Client: My target is bacterial NusG, a transcription termination and antitermination protein: MGLMWYVLRVQSSREEKIQENLQKRVKSHGLETLFGRMVIPTETVQEIKGGKKRERTRKVYPGYLYLEIDTIEDQEDNADQRYKINGQAYHLIRETPGVGDFVGDRDKPVPMSDDDVRKILKISEPKPEGEEKEVKIDFKKGDAVKIKDGPFDGFEGNVEDVDTEQGKVKVIVTIFGRATPVWLEYWQVEHG
My starting minibinder is: SREEEIRRIYRKNERRFNAMYDKYMRRMSEPGLSPEERDRLFEAKEREMMKLLAEYKRELREVQ

In silico complex, binder last:
């Protein structure tokens, strides 16, 4: 038994509200010992607005909440689910408005690997004093870009539209000679 | 040769991609399509496109 990290799908644009509601419900139900940290990975980017440089936070993975939950190892031979979330914690989460499914295999939550946990925690923590912050430049319509992740990895295109609220970029990608519009996550694209 | 095999894989997947693309463009051009129907077609197109590109990349990896 112990806390393990899980990925929970939540209603996009309500991640912080849902996190707050979960934390309140955990406390009101006396289940604090079944939960650890809850994280919404964000990054700091710099933008220029009105001729003035300012910092802005952006969700790296919109629509997801990452959290530690008490987990029971099940050693049954059927191997369908080796790790099972504590039943009280599971029901509390599923009853919270705006919560969707856990990321996992066929409706069964799968805990995150140690490598994946390290990645999301590194993104989410503030940089130590004395380190330069990584600066990300927002995409603009017309920018030449290269796709660096996902099924379109290795293709190139031009930005057609940007949805900064959802962290998505519409890119016109040339695939087998056809100009193909695709919506990509902000982090899947880089300036070409 | 390796170059000939890569070219063959490209043209095979070019035909598959174009057939898939043309199919969905025809469906999305139909008059009276609701916004919900258009969204479902777009999602289906993206799903098929992802599968096709993943297979294309796998075939290339096996040659190279």
């Amino acid at each position: 038994m112990g806390l393990m990290w899980y990925v929970l799908r939540v209603q996009s644009s309500r991640e912080e509200k849902i996190q707050e509601n979960l934390q309140k419900r955990v406390k009101s139900h006396g289940l604090e010992t079944l939960f650890g940290r809850m994280v919404i990975p964000t990054e700091t980017v710099q933008e220029i607005k009105g001729g003035k440089k300012r910092e802005r936070t952006r969700k790296v993975y919109p629509g997801y909440l990452y959290l530690e939950i008490d987990t029971i190892e099940d050693q049954e031979d059927n191997a369908d689910q080796r790790y099972k979330i504590n039943g009280q914690a599971y029901h509390l989460i599923r009853e919270t408005p705006g919560v969707g499914d856990f990321v996992g295999d066929r409706d069964k939550p799968v805990p995150m690997s140690d490598d994946d946990v390290r990645k999301i925690l590194k993104i989410s923590e503030p940089k130590p004093e004395g380190e330069e912050k990584e600066v990300k430049i927002d995409f603009k319509k017309g920018d030449a870009v290269k796709i660096k992740d996902g099924p379109f990895d290795g293709f190139e295109g031009n930005v057609e539209d940007v949805d900064t609220e959802q962290g998505k970029v519409k890119v016109i990608v040339t695939i087998f000679g056809r100009a193909t519009p695709v919506w990509l996550e902000y982090w899947q694209v880089e300036h070409g | 040769s390796r170059e000939e095999e890569i070219r063959r894989i490209y043209r095979k997947n070019e035909r598959r991609f174009n057939a898939m693309y043309d199919k969905y463009m025809r469906r999305m051009s139909e008059p009276g399509l609701s916004p919900e129907e258009r969204d479902r077609l777009f999602e289906a197109k993206e799903r098929e496109m992802m599968k096709l590109l993943a297979e294309y990349k796998r075939e290339l990896r096996e040659v190279q």
Where do they meet?

Consultant: Two binder helices cover a hydrophobic target patch of P151, F152, F155, I175 and F176, flanked by D153 and R178. Residues numbered up to 64 here are the binder's, and higher ones are the target's. All structures and effects on binding are computed, not measured.

Client: Will K57->M let the binder engage the target more strongly?

Consultant: No, less strongly, by prediction. K57, in the second helix, hydrogen-bonds to the backbone of P151 and D153. Methionine cannot donate those bonds, which may explain why the variant has no reliable pose.

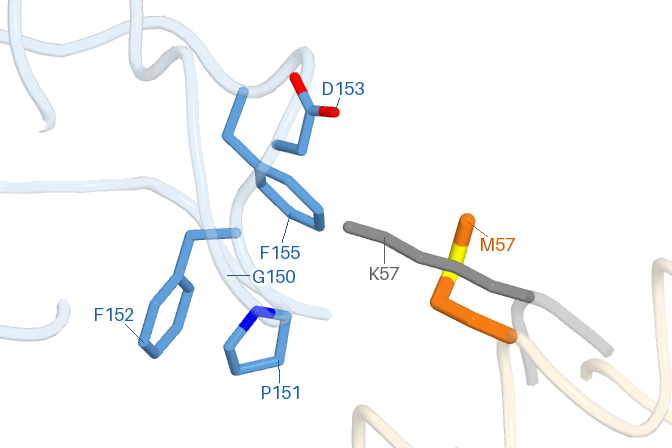
K57->M near P151 and D153, with the old side chain gray, the new one orange and target residues blue. The close-ups each come from a single predicted structure, whose polar contacts are dashed; the description keeps to bonds found in a majority of the models.

Client: How would you classify the effect of D22->N + L53->W + Y56->K?

Consultant: Predicted binding is greatly decreased, and the pose is uncertain. D22 pairs with R178, L53 nestles against F152, F155 and I175, and Y56 touches F176. Lost charge, crowding or lost aromatic packing could each contribute.

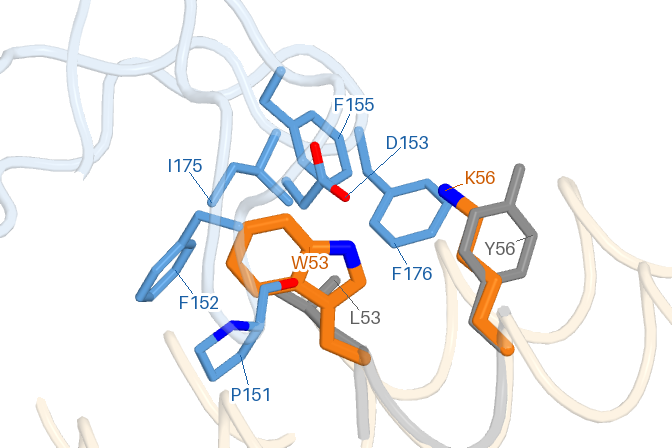
L53->W and Y56->K laid onto the earlier pose, near F152, F155, I175 and F176.

Client: Does F17->L improve on the best design so far?

Consultant: No, predicted binding declines, with no dependable pose. F17, in the first helix, spans I175, F176 and R178; leucine probably covers too little of that surface.

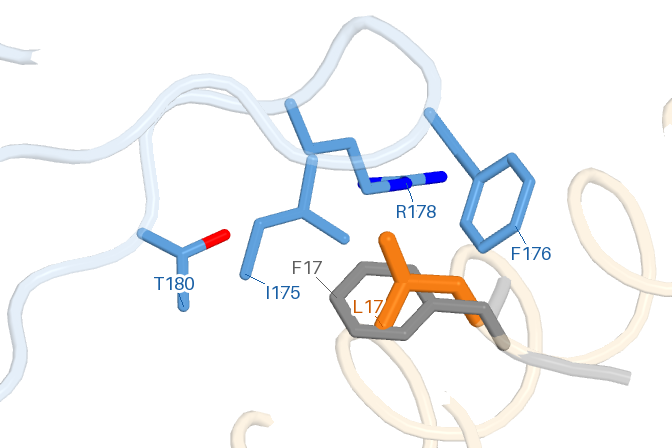
F17->L laid onto the earlier pose, near I175, F176 and R178.

Client: Does F17->D + L52->F improve binding?

Consultant: No, it makes predicted binding worse and leaves the placement unclear. Aspartate puts charge where a ring meets hydrophobic residues. L52 only grazes F176, and its mutation's share is unknown.

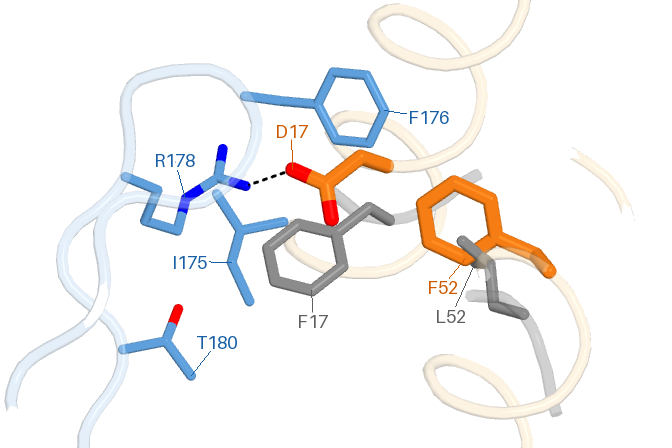
F17->D and L52->F near I175, F176 and R178.

Client: Is E14->Y + L53->D a poorer binder?

Consultant: Yes, far poorer in the prediction, with no trustworthy pose. Burying aspartate in L53's hydrophobic seat is a plausible cause, though E14's contact with F176 may also suffer.

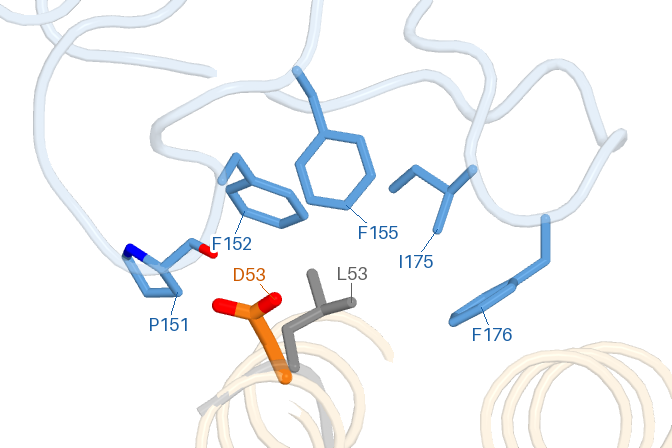
L53->D laid onto the earlier pose, near F152, F155 and I175.

Client: Will E46->Q strengthen engagement?

Consultant: Yes, greatly, as modelled. E46 has no stable contact, whereas Q46 lies against F152, V182 and W183 and hydrogen-bonds to the W183 backbone. Binder F42 also gains K170 and P181. A neutral amide probably suits this nonpolar surface better, and can donate a hydrogen bond. This becomes the best design so far.

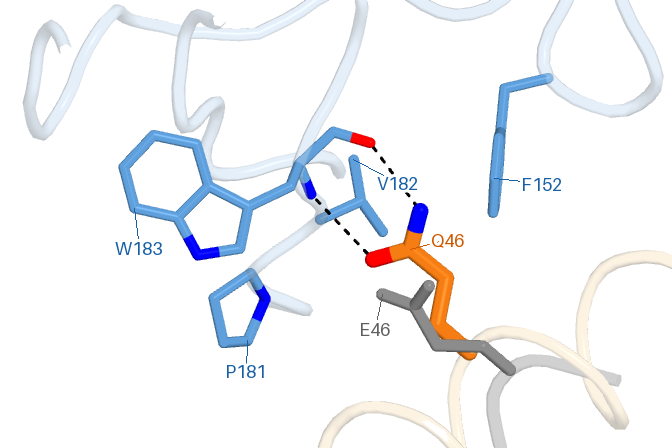
E46->Q near F152, V182 and W183.

Client: How would you classify Y21->F?

Consultant: Predicted binding is essentially unchanged. Both rings rest on R178 and T180, so the hydroxyl seems dispensable. Y21 stays for this step.

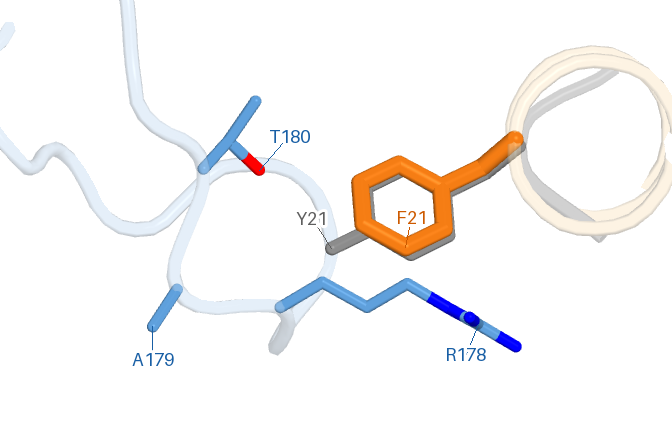
Y21->F near R178 and T180.

Client: Does Y10->D + N18->W + K57->N improve on the best design so far?

Consultant: No, predicted binding declines sharply. D10 retains little of tyrosine's contact with F176, and the shorter N57 loses lysine's backbone bonds. W18 trades a hydrogen bond to R178 for one to the F176 backbone, while still touching R178. Elsewhere M49 gains V182, but F17 loses R178 and Q46 loses F152. No single mutation can be blamed.

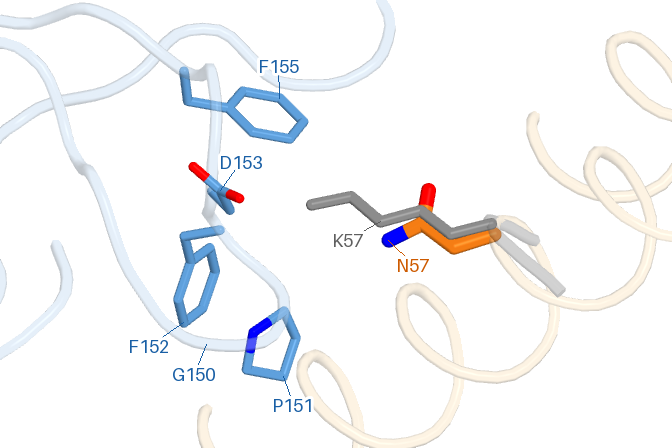
K57->N near P151 and D153.

Client: Does Y10->V + F42->Q + Y56->F improve binding?

Consultant: No, it is predicted to be worse. V10 hardly reaches F176, and Q42 gives up the ring's packing against K170, P181 and W183. F56 still meets F176, so the other mutations are likelier causes.

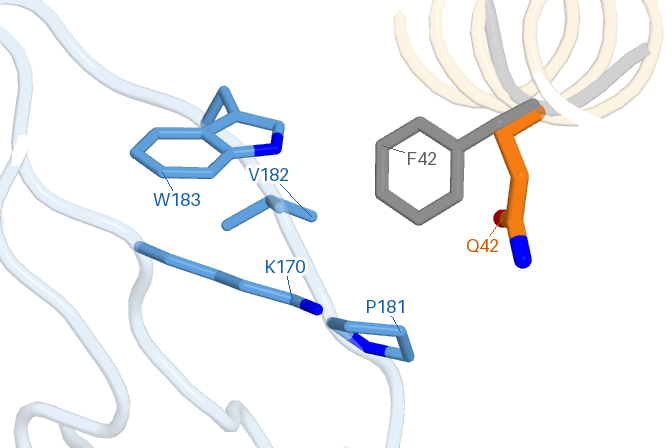
F42->Q near K170, P181 and W183.

Client: Is F17->L + M50->Y a poorer binder?

Consultant: Yes, much poorer by prediction. L17 keeps I175 and F176 but misses R178. M50 touches P151 and F152, while the more rigid tyrosine keeps only P151. Both losses may matter.

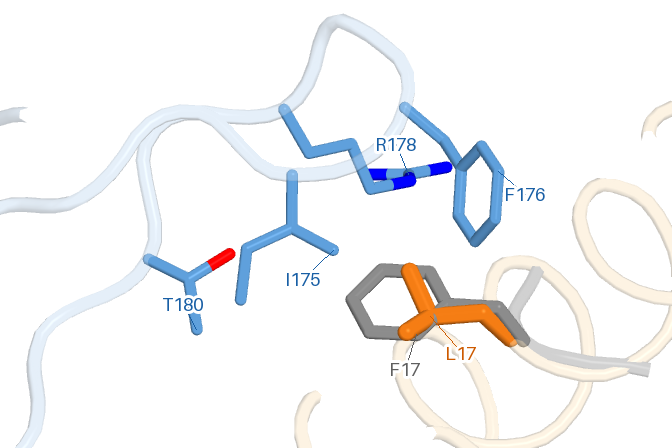
F17->L near I175, F176 and R178.

Client: Will Y21->V + A54->I let the binder engage more strongly?

Consultant: Yes, more strongly, as computed. V21 keeps R178 but lets go of T180, while I54 reaches P151, which alanine does not. That added hydrophobic contact may explain the gain, though neither mutation is tried alone. Both carry forward.

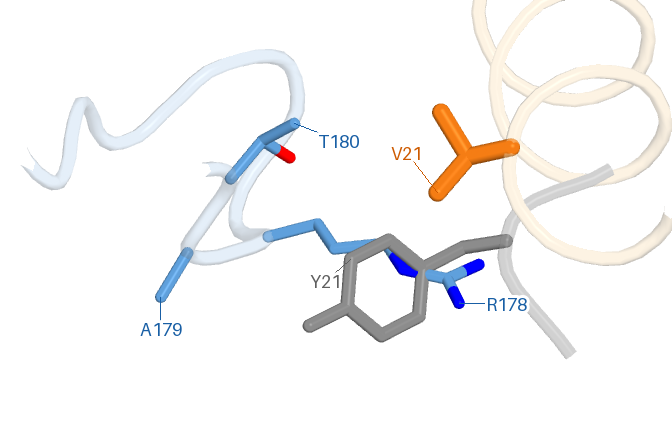
Y21->V near R178 and T180.

Client: How would you classify M25->E + E43->A + M49->I?

Consultant: Predicted binding is increased. M25 has no lasting contact, but E25 forms a salt bridge with R178, alongside D22. Position 43 stays off the target, and I49 keeps methionine's contact with F152 while losing T180. The charge pair is a plausible but unisolated cause. All three join the best design so far.

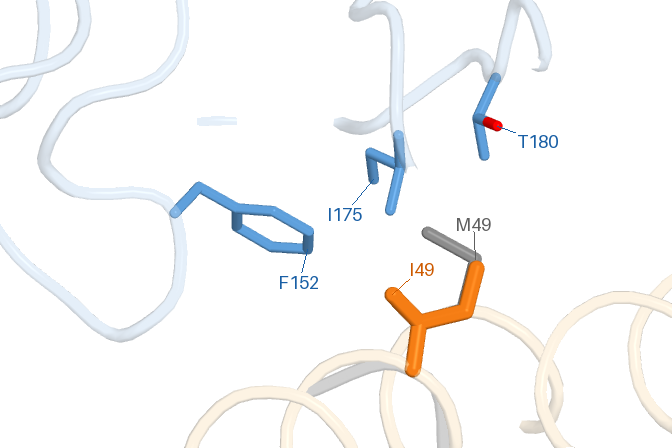
M49->I near F152 and T180, with the old binder laid onto the new pose.

Client: Does E14->Q improve on that design?

Consultant: No, predicted binding is on a par. Glutamine keeps the contact with F176 and adds a hydrogen bond to its backbone, without evident benefit. E14 stays.

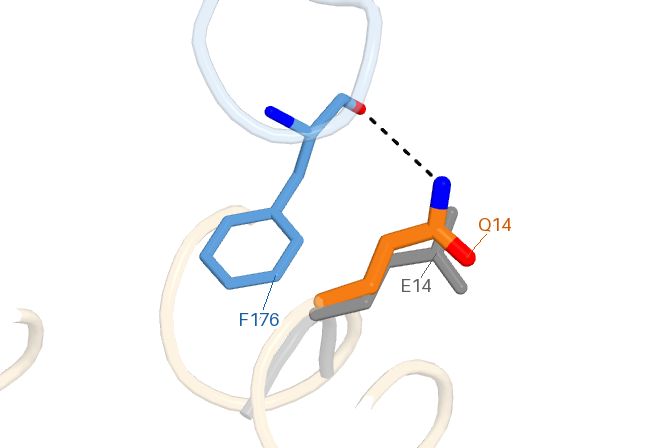
E14->Q near F176.

Client: Does K51->E improve binding?

Consultant: No, it's predicted to be roughly neutral. Neither side chain holds a target contact, which probably makes the charge reversal harmless. K51 stays.

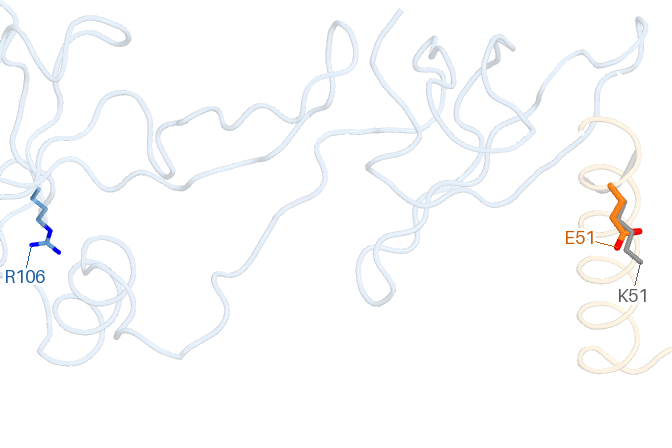
K51->E with target R106.

Client: Is F17->I a poorer binder?

Consultant: Yes, poorer in the model. F17 now covers I175, F176, R178 and T180; isoleucine keeps only F176. N18's bond to R178 and L52's contact with F176 also vanish. Hydrophobicity without the ring's reach seems insufficient.

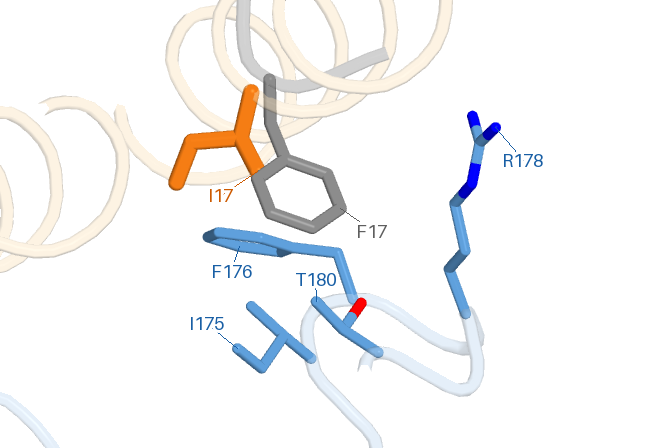
F17->I near I175, F176, R178 and T180.

Client: Will Y10->N + L53->E strengthen engagement?

Consultant: No, predicted engagement is far weaker. N10 only brushes F176, and E53 keeps F155 but loses F152 and I175. Q46 also loses F152, and L52 loses F176. Charge in the hydrophobic patch is a likely cost, inseparable here from losing tyrosine.

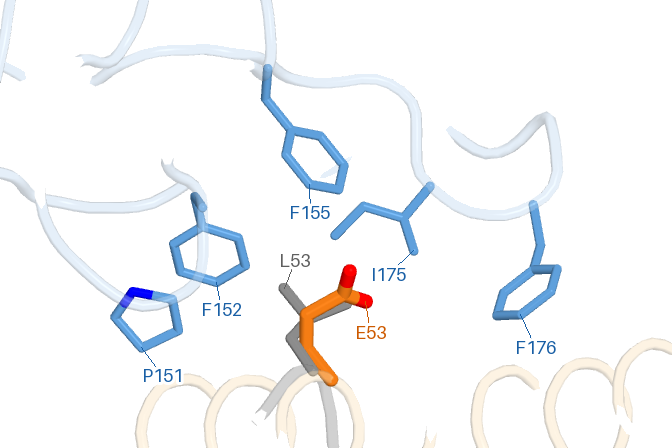
L53->E near F152, F155 and I175.

Client: How would you classify Y10->T + F17->G + Y56->L?

Consultant: Predicted binding is greatly decreased. Three rings around F176 go: T10 disengages, G17 scarcely touches it, and only L56 still packs there. N13 loses F176, N18 its bond to R178, and L53 loses I175, suggesting a wider loosening.

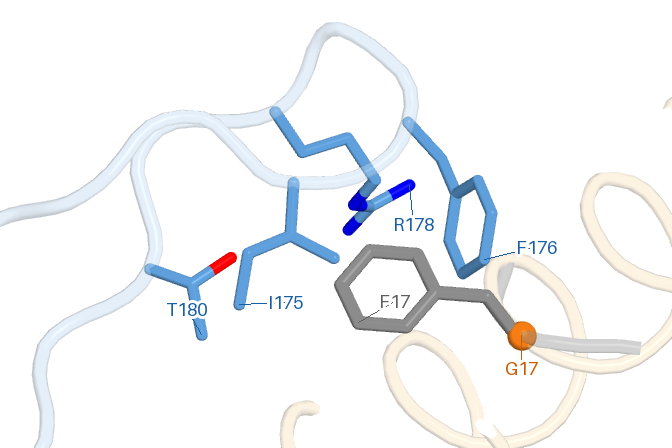
F17->G near I175, F176, R178 and T180.

Client: Which design is best overall?

Consultant: The one carrying Y21->V + M25->E + E43->A + E46->Q + M49->I + A54->I. It has a confidently modelled interface and far better predicted binding than the start: SREEEIRRIYRKNERRFNAMVDKYERRMSEPGLSPEERDRLFAAKQREIMKLLIEYKRELREVQ

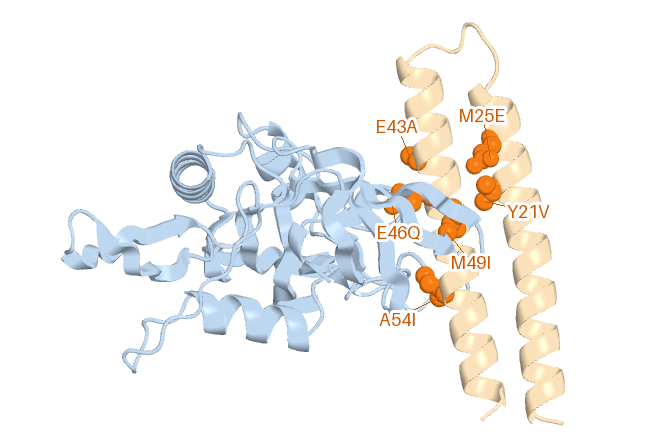
The final complex, with the target pale blue, the binder pale orange and side chains differing from the start as orange spheres.

Client: What does this target want from a binder?

Consultant: The predictions favor phenylalanine at 17 across I175, F176 and R178, glutamine at 46 against F152, V182 and W183, and lysine at 57 for the backbone of P151 and D153. Single mutations support those choices.

With less certainty, from combined mutations, they favor leucine at 53 in the hydrophobic patch, rings at 10 and 56 around F176, and a ring at 42 by P181 and W183. Nonpolar side chains at 50 and 54 suit P151, and acids at 22 and 25 suit R178. Positions 14, 21 and 51 tolerate the changes tried. The predictions argue against shrinking 17 or 10, putting charge or extra bulk at 53, leaving an acid at 46, and giving up lysine's hydrogen bonds at 57.